# Substitutions in a nanobody against a bacterial carrier domain

The starting design is a 123-residue nanobody that sits against a largely helical face of its target, a bacterial carrier domain-containing protein.

Starting nanobody: DVQLVESGGGLVQPGGSLRLSCAASGFTSNNVILGWFRQAPGKEREFIGGISLYYGITYYAVSVKGRFTISRDNSKNTLYLQMNSLRPEDTAVYYCAAMSLYSSRRGNYFDYWGQGTLVTVSS

Target: MLQNQDHILQRLTAVFRDVLDLDDLELKLTTTANDVEGWDSLAHVRLMVATEQEFKVRLTTVEVSSLKNVGELVSAIAEKTTAKAS

Modelled complex:
């Protein structure tokens, strides 16, 4: 459970680094868009599409527009990848 | 190839309204953000709003929020900018632009631009 979230967070960090061009970025579950340089509304859409590609999941419009922090994104990914594996 | 063609610019009095159109073609998928920019004489281009075709989310710069509305006609592949309560400071060349969400380019960058349409707000 916690190790699964850690693996998701590590992979997500790599996605964010590439999209935002921030090679030293570290994500925490509590990280918000305000904590990260360049994570504006345009970048947010790019990040969500890249996340879907990395984890082979689909995010709904409501999910994309209502995320408060990285932890909510990690939880959504974990739920969707667990359901796909079944 | 992607092509963007703006139209609908013109002269309008303060307090008036104007609707701009952007005919967009050549996209192979919905992994695109379409946006509106403007550039007043002697100023840098300013992002004023956009729409993600993939998620359908619209967003606006603070300077135009509540006065401008972005919409899309899927049947005509046309993006609209409805501008209300126009002010002299809205005078600018307005550009339609597009960004591919699958681009390997880092950062937020619009790859495709129209030629622009002039909006003049003057009494």
């Amino acid at each position: 459970m916690l190790q699964n979230q850690d693996h998701i967070l590590q992979r997500l960090t790599a996605v964010f680094r590439d999209v935002l061009d921030l090679d030293d970025l570290e994500l925490k579950l509590t990280t918000t868009a305000n904590d990260v340089e360049g994570w504006d509304s345009l970048a947010h859409v790019r990040l969500m599409v890249a996340t879907e590609q990395e984890f082979k999941v689909r995010l709904t419009t409501v999910e994309v527009s209502s995320l408060k922090n990285v932890g909510e994104l990690v939880s959504a990914i974990a739920e969707k990848t667990t359901a796909k594996a079944s | 190839d992607v092509q963007l063609v703006e139209s609908g610019g013109g002269l309008v009095q303060p307090g008036g309204s104007l609707r701009l159109s952007c005919a967009a073609s050549g996209f192979t998928s919905n992994n695109v953000i379409l946006g509106w920019f403007r550039q007043a004489p002697g100023k840098e281009r300013e992002f004023i709003g956009g729409i993600s075709l993939y998620y359908g989310i619209t967003y606006y710069a603070v300077s135009v929020k509540g006065r401008f509305t972005i919409s899309r006609d899927n049947s005509k592949n046309t993006l609209y900018l409805q501008m209300n309560s126009l002010r002299p400071e809205d005078t600018a060349v307005y550009y339609c632009a597009a960004m591919s969400l699958y681009s390997s380019r880092r950062g937020n960058y619009f790859d495709y631009w129209g030629q622009g349409t002039l909006v003049t707000v003057s009494s």

Numbering runs sequentially along each chain, without an antibody scheme. The binder's I33 (CDR1), F47 (framework) and S52, Y55 and Y59 (CDR2) cover a hydrophobic patch formed by target L42, V45, M48 and V49. CDR3 lies across target R46 and reaches the target's acidic D18, D21 and D23.

All structures and binding effects here come from computation, not experiment. Each step modifies the incumbent, the best design so far.

## R105→Y

Q: Is the R105→Y variant a stronger or weaker binder than the starting design?

A: Neither; it is predicted to be about on par, so the start stays. This CDR3 position keeps its backbone hydrogen bond to target R46, and the ring adds contact with target A50. Binder L101 loses its packing against R46, which may offset that gain.

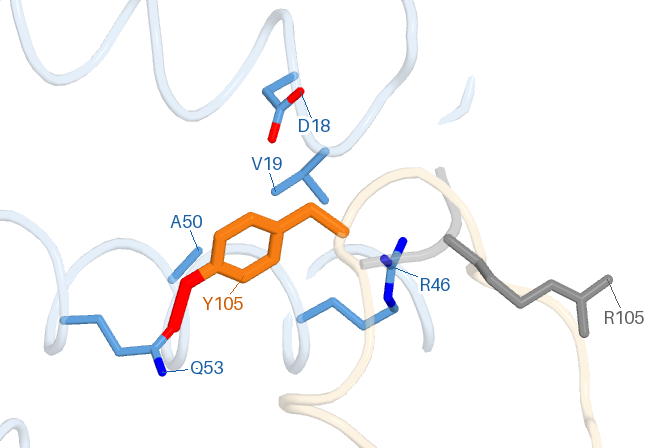
R105→Y overlaid near target D18, V19, R46, A50 and Q53, with the old side chain gray, the new orange and target residues blue. Throughout, dashed lines are the polar contacts of just the one model drawn; the text counts only contacts that most of the models share.

## N31→I

Q: Is N31→I predicted to improve on the incumbent?

A: Yes, greatly, and it is carried forward. Neither residue at this CDR1 position steadily touches the target, so the benefit is probably indirect. Binder V32 now meets target V49, binder Y55 rests against target T61, and binder L101 gains a backbone hydrogen bond to target R46. Binder Y54 and Y102 release target E52 and Q53, respectively.

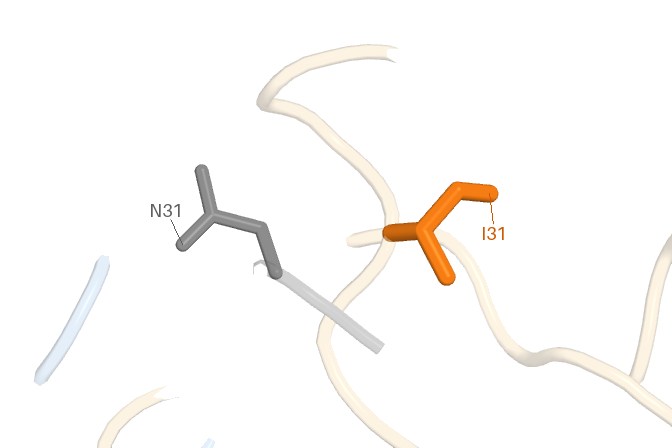
N31→I, with no target residue near enough to draw.

## N108→D

Q: What would you expect from N108→D?

A: Expect weaker binding; the incumbent stays. In CDR3, the asparagine hydrogen-bonds to target D40 and touches target L42. Aspartate holds no steady contact, plausibly because it lacks the amide's hydrogen-bond donor and shares D40's negative charge.

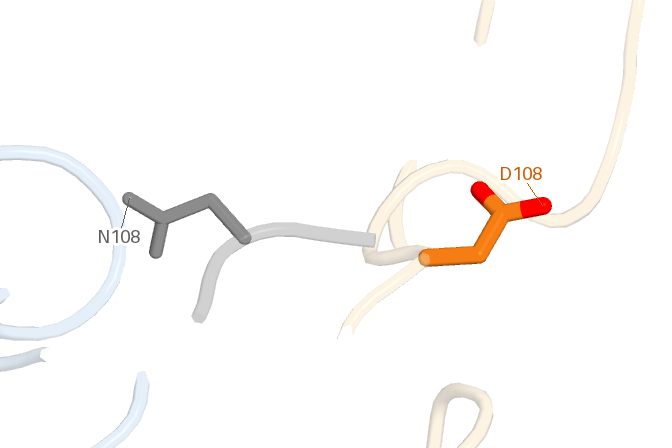
N108→D overlaid, with no target residue within drawing range.

## N108→V

Q: Does N108→V improve recognition of the target?

A: No, predicted recognition worsens, and asparagine remains. Valine lies against target R46 and hydrogen-bonds to it through the backbone, but this apparently cannot replace the contacts with target D40 and L42.

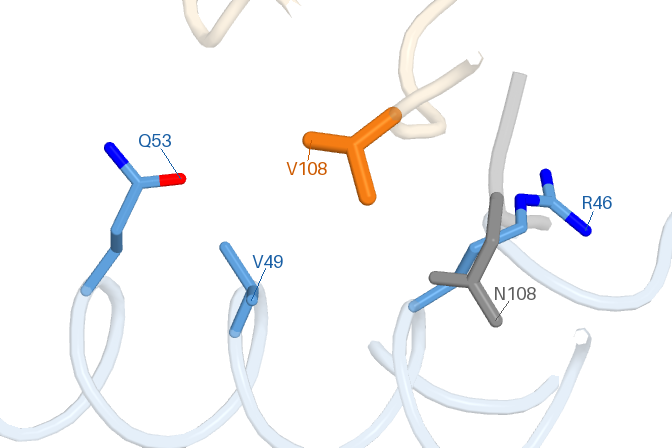
N108→V overlaid near target R46, V49 and Q53.

## I33→L

Q: I33→L: keep or toss?

A: Toss; predicted binding is far worse. The CDR1 isoleucine sits on target L42 and V45, whereas the leucine variant has no reliable placement. Both side chains are hydrophobic and equal in size, suggesting that the position of the branch matters.

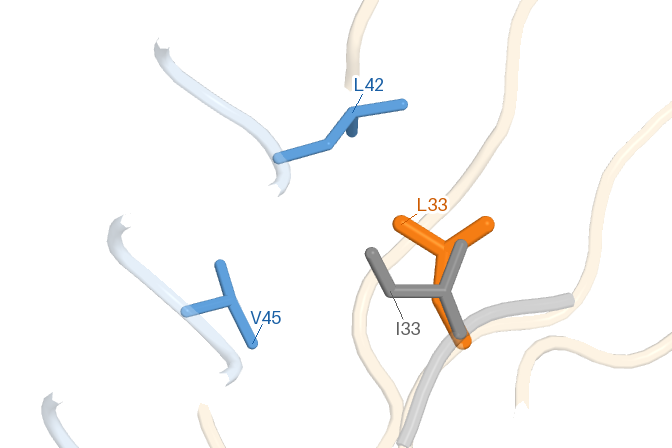
I33→L on the earlier pose, beside target L42 and V45.

## L101→F, R106→L and N108→Y

Q: What would you expect L101→F, R106→L and N108→Y to do to binding?

A: Weaken it severely, by the prediction, so none is kept. In the incumbent, these CDR3 residues touch target R46, V49 and A50 (from L101), D21 (from R106), and D40 and L42 (from N108). The variant cannot be placed with confidence. The new rings may crowd the interface, but no single substitution can be blamed.

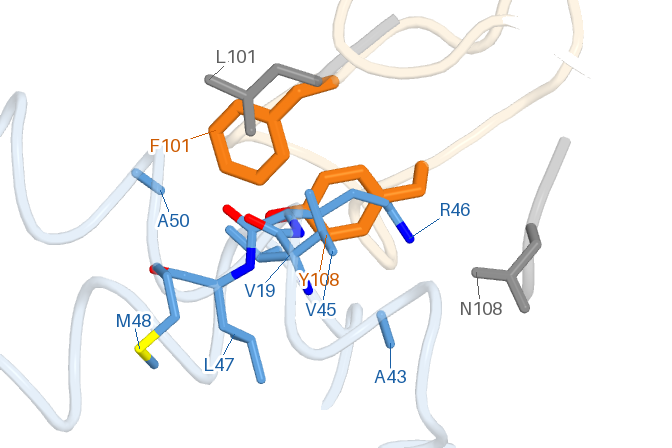
N108→Y and L101→F on the earlier pose, near target V19, A43, R46 and A50.

## I57→Y

Q: Is the I57→Y variant a stronger or weaker binder than the incumbent?

A: Weaker, in the model, and it is dropped. The CDR2 isoleucine touches target T61. Tyrosine also reaches target V64 and S65 and hydrogen-bonds to the backbone of T61 and S65. These richer contacts do not explain the decline.

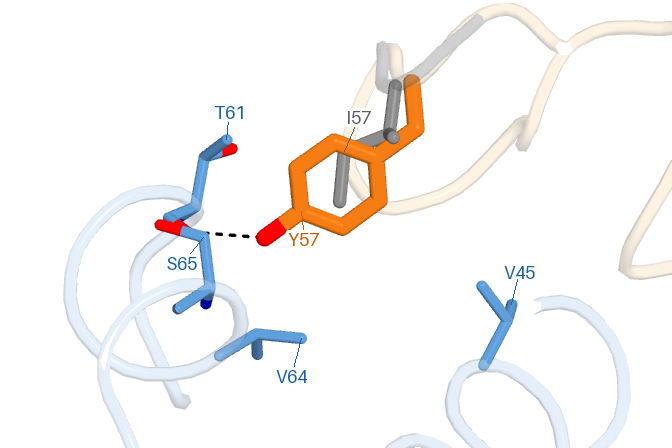
I57→Y beside target V45, T61, V64 and S65.

## Y55→V, L101→Y and S103→E

Q: Are Y55→V, L101→Y and S103→E together predicted to be an improvement?

A: No, a step backward, so the incumbent holds. Binder Y55 spans target V45, M48, V49 and V64 and hydrogen-bonds to target E52 and T61; valine only grazes target R58 and L59. Binder residue 101 leaves target R46, V49 and A50 for Q53, while binder 103 loses its faint touch on R46. The whole pose shifts, possibly because valine cannot fill the ring's place, though the effects cannot be separated.

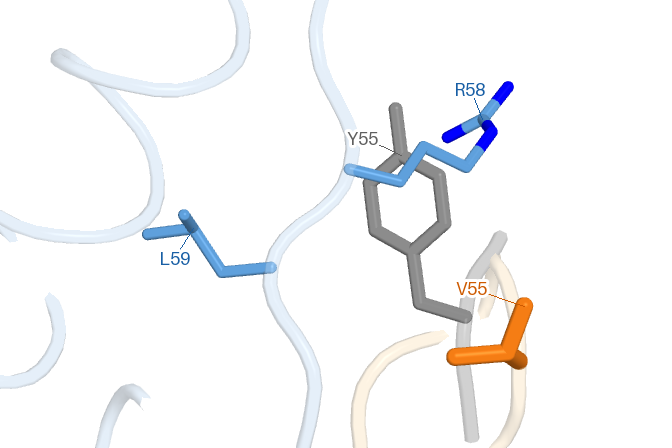
Y55→V overlaid near target R58 and L59.

## S52→F, Y59→E and L101→T

Q: What would you expect if S52→F, Y59→E and L101→T were applied?

A: Expect much weaker binding; all are discarded. Binder S52 touches target V45, binder Y59 covers target S41, L42 and V45, and binder L101 lies along target R46, V49 and A50. No dependable pose emerges for the variant. Added bulk, a charge beside the hydrophobic patch or lost leucine packing could each contribute.

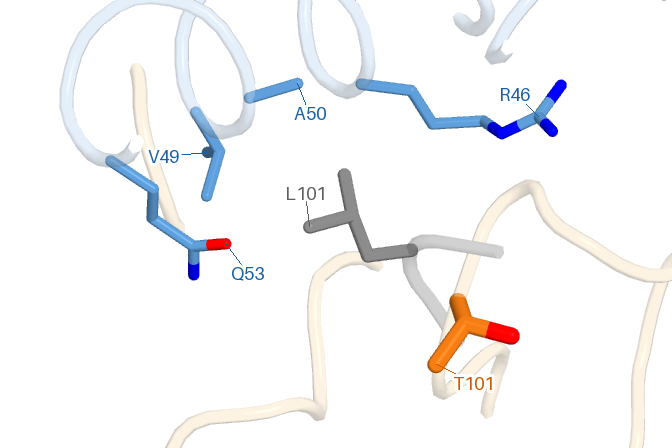
L101→T on the earlier pose, with target R46, V49, A50 and Q53.

## Y55→I, S103→W and R106→N

Q: Do Y55→I, S103→W and R106→N confer better recognition?

A: No, modelled recognition falls sharply, and the incumbent stays. Binder S103 only brushes target R46 and binder R106 touches target D21, whereas binder Y55 is extensively engaged. Losing that ring is a plausible cause, but it is not isolated, and the variant's placement is uncertain.

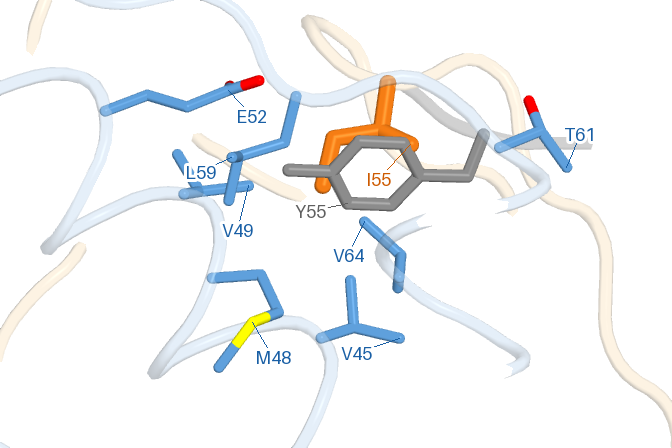
Y55→I among target V45, M48, V49, E52, L59, T61 and V64.

## N108→F

Q: N108→F: keep or toss, binding-wise?

A: Toss; computed binding worsens. Phenylalanine gives up target D40 and L42 and finds no steady partner. Acidic, branched and aromatic replacements all fall short, suggesting that the amide's hydrogen bond helps this incumbent.

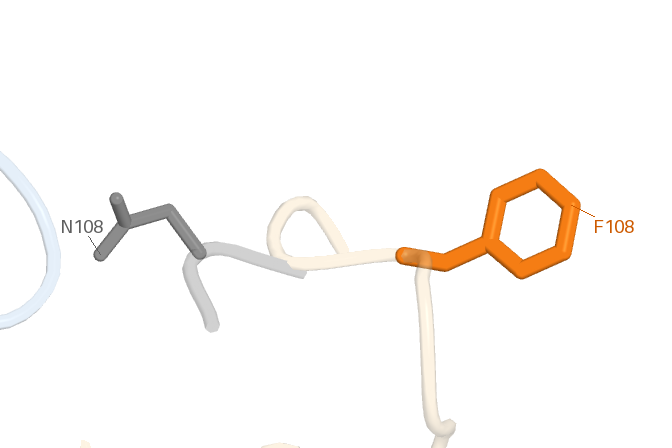
N108→F overlaid, with no target residue close enough to show.

## V32→Y

Q: What should V32→Y do to binding strength, if anything?

A: It is expected to weaken it greatly, so valine stays. This CDR1 valine touches target V49, while tyrosine makes no lasting contact. Binder Y55 also loses its packing on target T61, and binder L101 its hydrogen bond to target R46. The larger ring may unsettle these neighbours, outweighing a salt bridge gained between binder R106 and target D18.

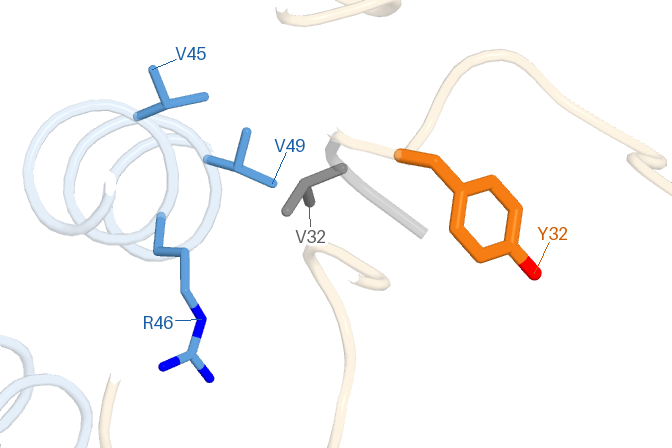
V32→Y near target V45, R46 and V49.

## Y55→Q, I57→S and G107→W

Q: Do Y55→Q, I57→S and G107→W make a stronger or weaker binder?

A: A far weaker one is predicted, and it is set aside. Binder Y55 and I57 both lean on target T61, and binder G107 hydrogen-bonds through its backbone to target R46. The variant has no trustworthy pose. Smaller polar residues may strip packing from CDR2, and tryptophan may not fit where glycine does.

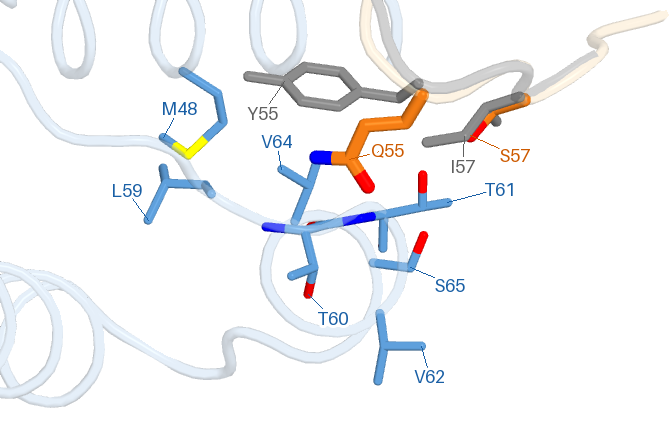
Y55→Q and I57→S on the earlier pose, near target M48, T61, V64 and S65.

## Y54→R, I57→M and R106→S

Q: Are Y54→R, I57→M and R106→S predicted to improve on the incumbent?

A: Yes, and all are carried forward. Arginine keeps the tyrosine's contact with target V49 and adds a salt bridge to target E52, despite lying near the target's positive R58. Flexible methionine extends the contact with target T61 to V64 and S65, while serine lets go of target D21. The charge pair and broader packing may both help, but neither is tested alone.

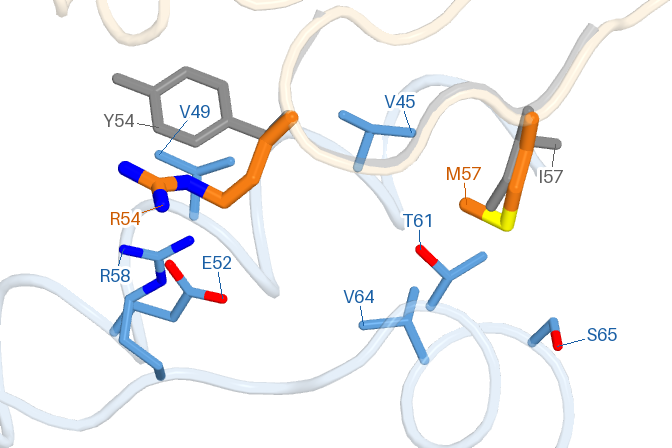
I57→M and Y54→R with target V49, E52, R58, T61, V64 and S65.

## F110→W

Q: What would you expect from F110→W?

A: Expect stronger binding; this becomes the incumbent. Phenylalanine rests on target L42, which tryptophan only skims, but neighbouring binder Y109 gains contact with target R46. The larger ring may help indirectly by repositioning CDR3.

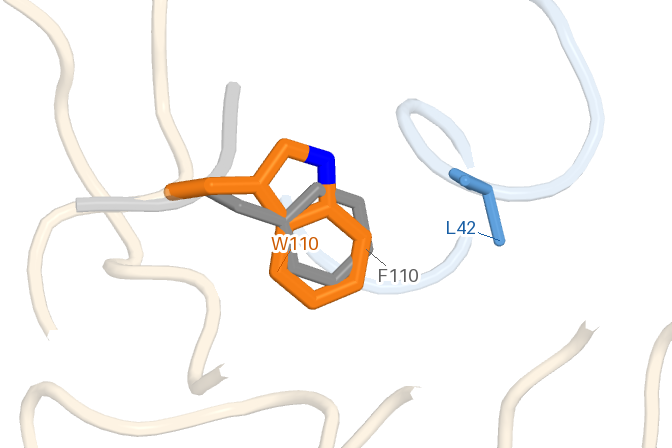
F110→W beside target L42.

## S52→F, Y55→F and S100→K

Q: Do S52→F, Y55→F and S100→K improve recognition?

A: No, predicted recognition is far worse, and none is retained. Binder F52 reaches target L42 as well as V45, and binder K100, like the serine, hardly meets target R46. Binder F55, lacking the hydroxyl, keeps only target V45 and V64, with no hydrogen bond to target E52 or T61. Binder I33, M99 and Y109 also lose contacts. Crowding by F52 or the missing hydroxyl could be responsible.

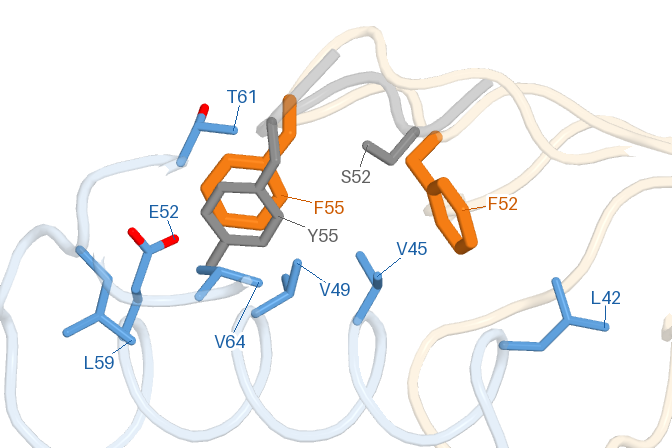
Y55→F and S52→F with target L42, V45, V49, E52, T61 and V64.

## What this target wants

The best design carries N31→I, Y54→R, I57→M, R106→S and F110→W. It is predicted to bind far better than the start, with a confidently modelled interface.

Final nanobody: DVQLVESGGGLVQPGGSLRLSCAASGFTSNIVILGWFRQAPGKEREFIGGISLRYGMTYYAVSVKGRFTISRDNSKNTLYLQMNSLRPEDTAVYYCAAMSLYSSRSGNYWDYWGQGTLVTVSS

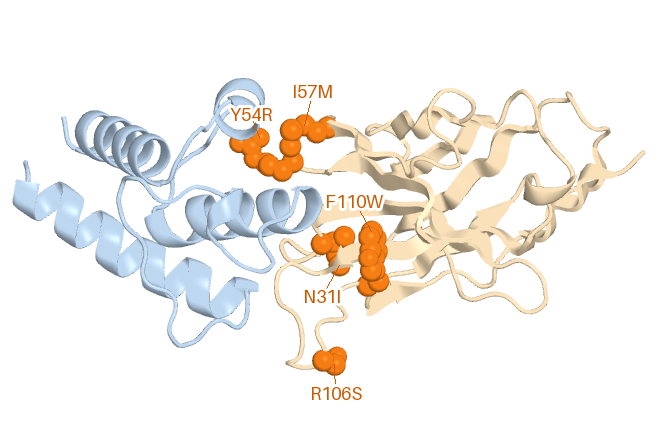
The final complex, with the target pale blue, the binder pale orange and the substituted side chains as orange spheres.

The predictions favor close hydrophobic coverage of target L42, V45 and V49. On the binder, that means aliphatic V32, I33, M99 and L101, aromatic F47 and Y59, and probably a small residue at 52. Binder Y55 appears central, combining ring packing with hydrogen bonds; every variant replacing it fares worse, although each carries other substitutions.

Around that core, the favored binder offers a positive R54 to target E52, a flexible M57 to target T61 and V64, and hydrogen bonds from Y109 and the L101 backbone to target R46. Hydrophobic binder I31 and W110 help with little or no direct contact.

The predictions argue against tyrosine at binder 32 or 57, leucine at 33, and aspartate, valine or phenylalanine at 108. Extra contacts alone do not ensure better predicted binding, so preserve the fit of the core and vary the residues around it.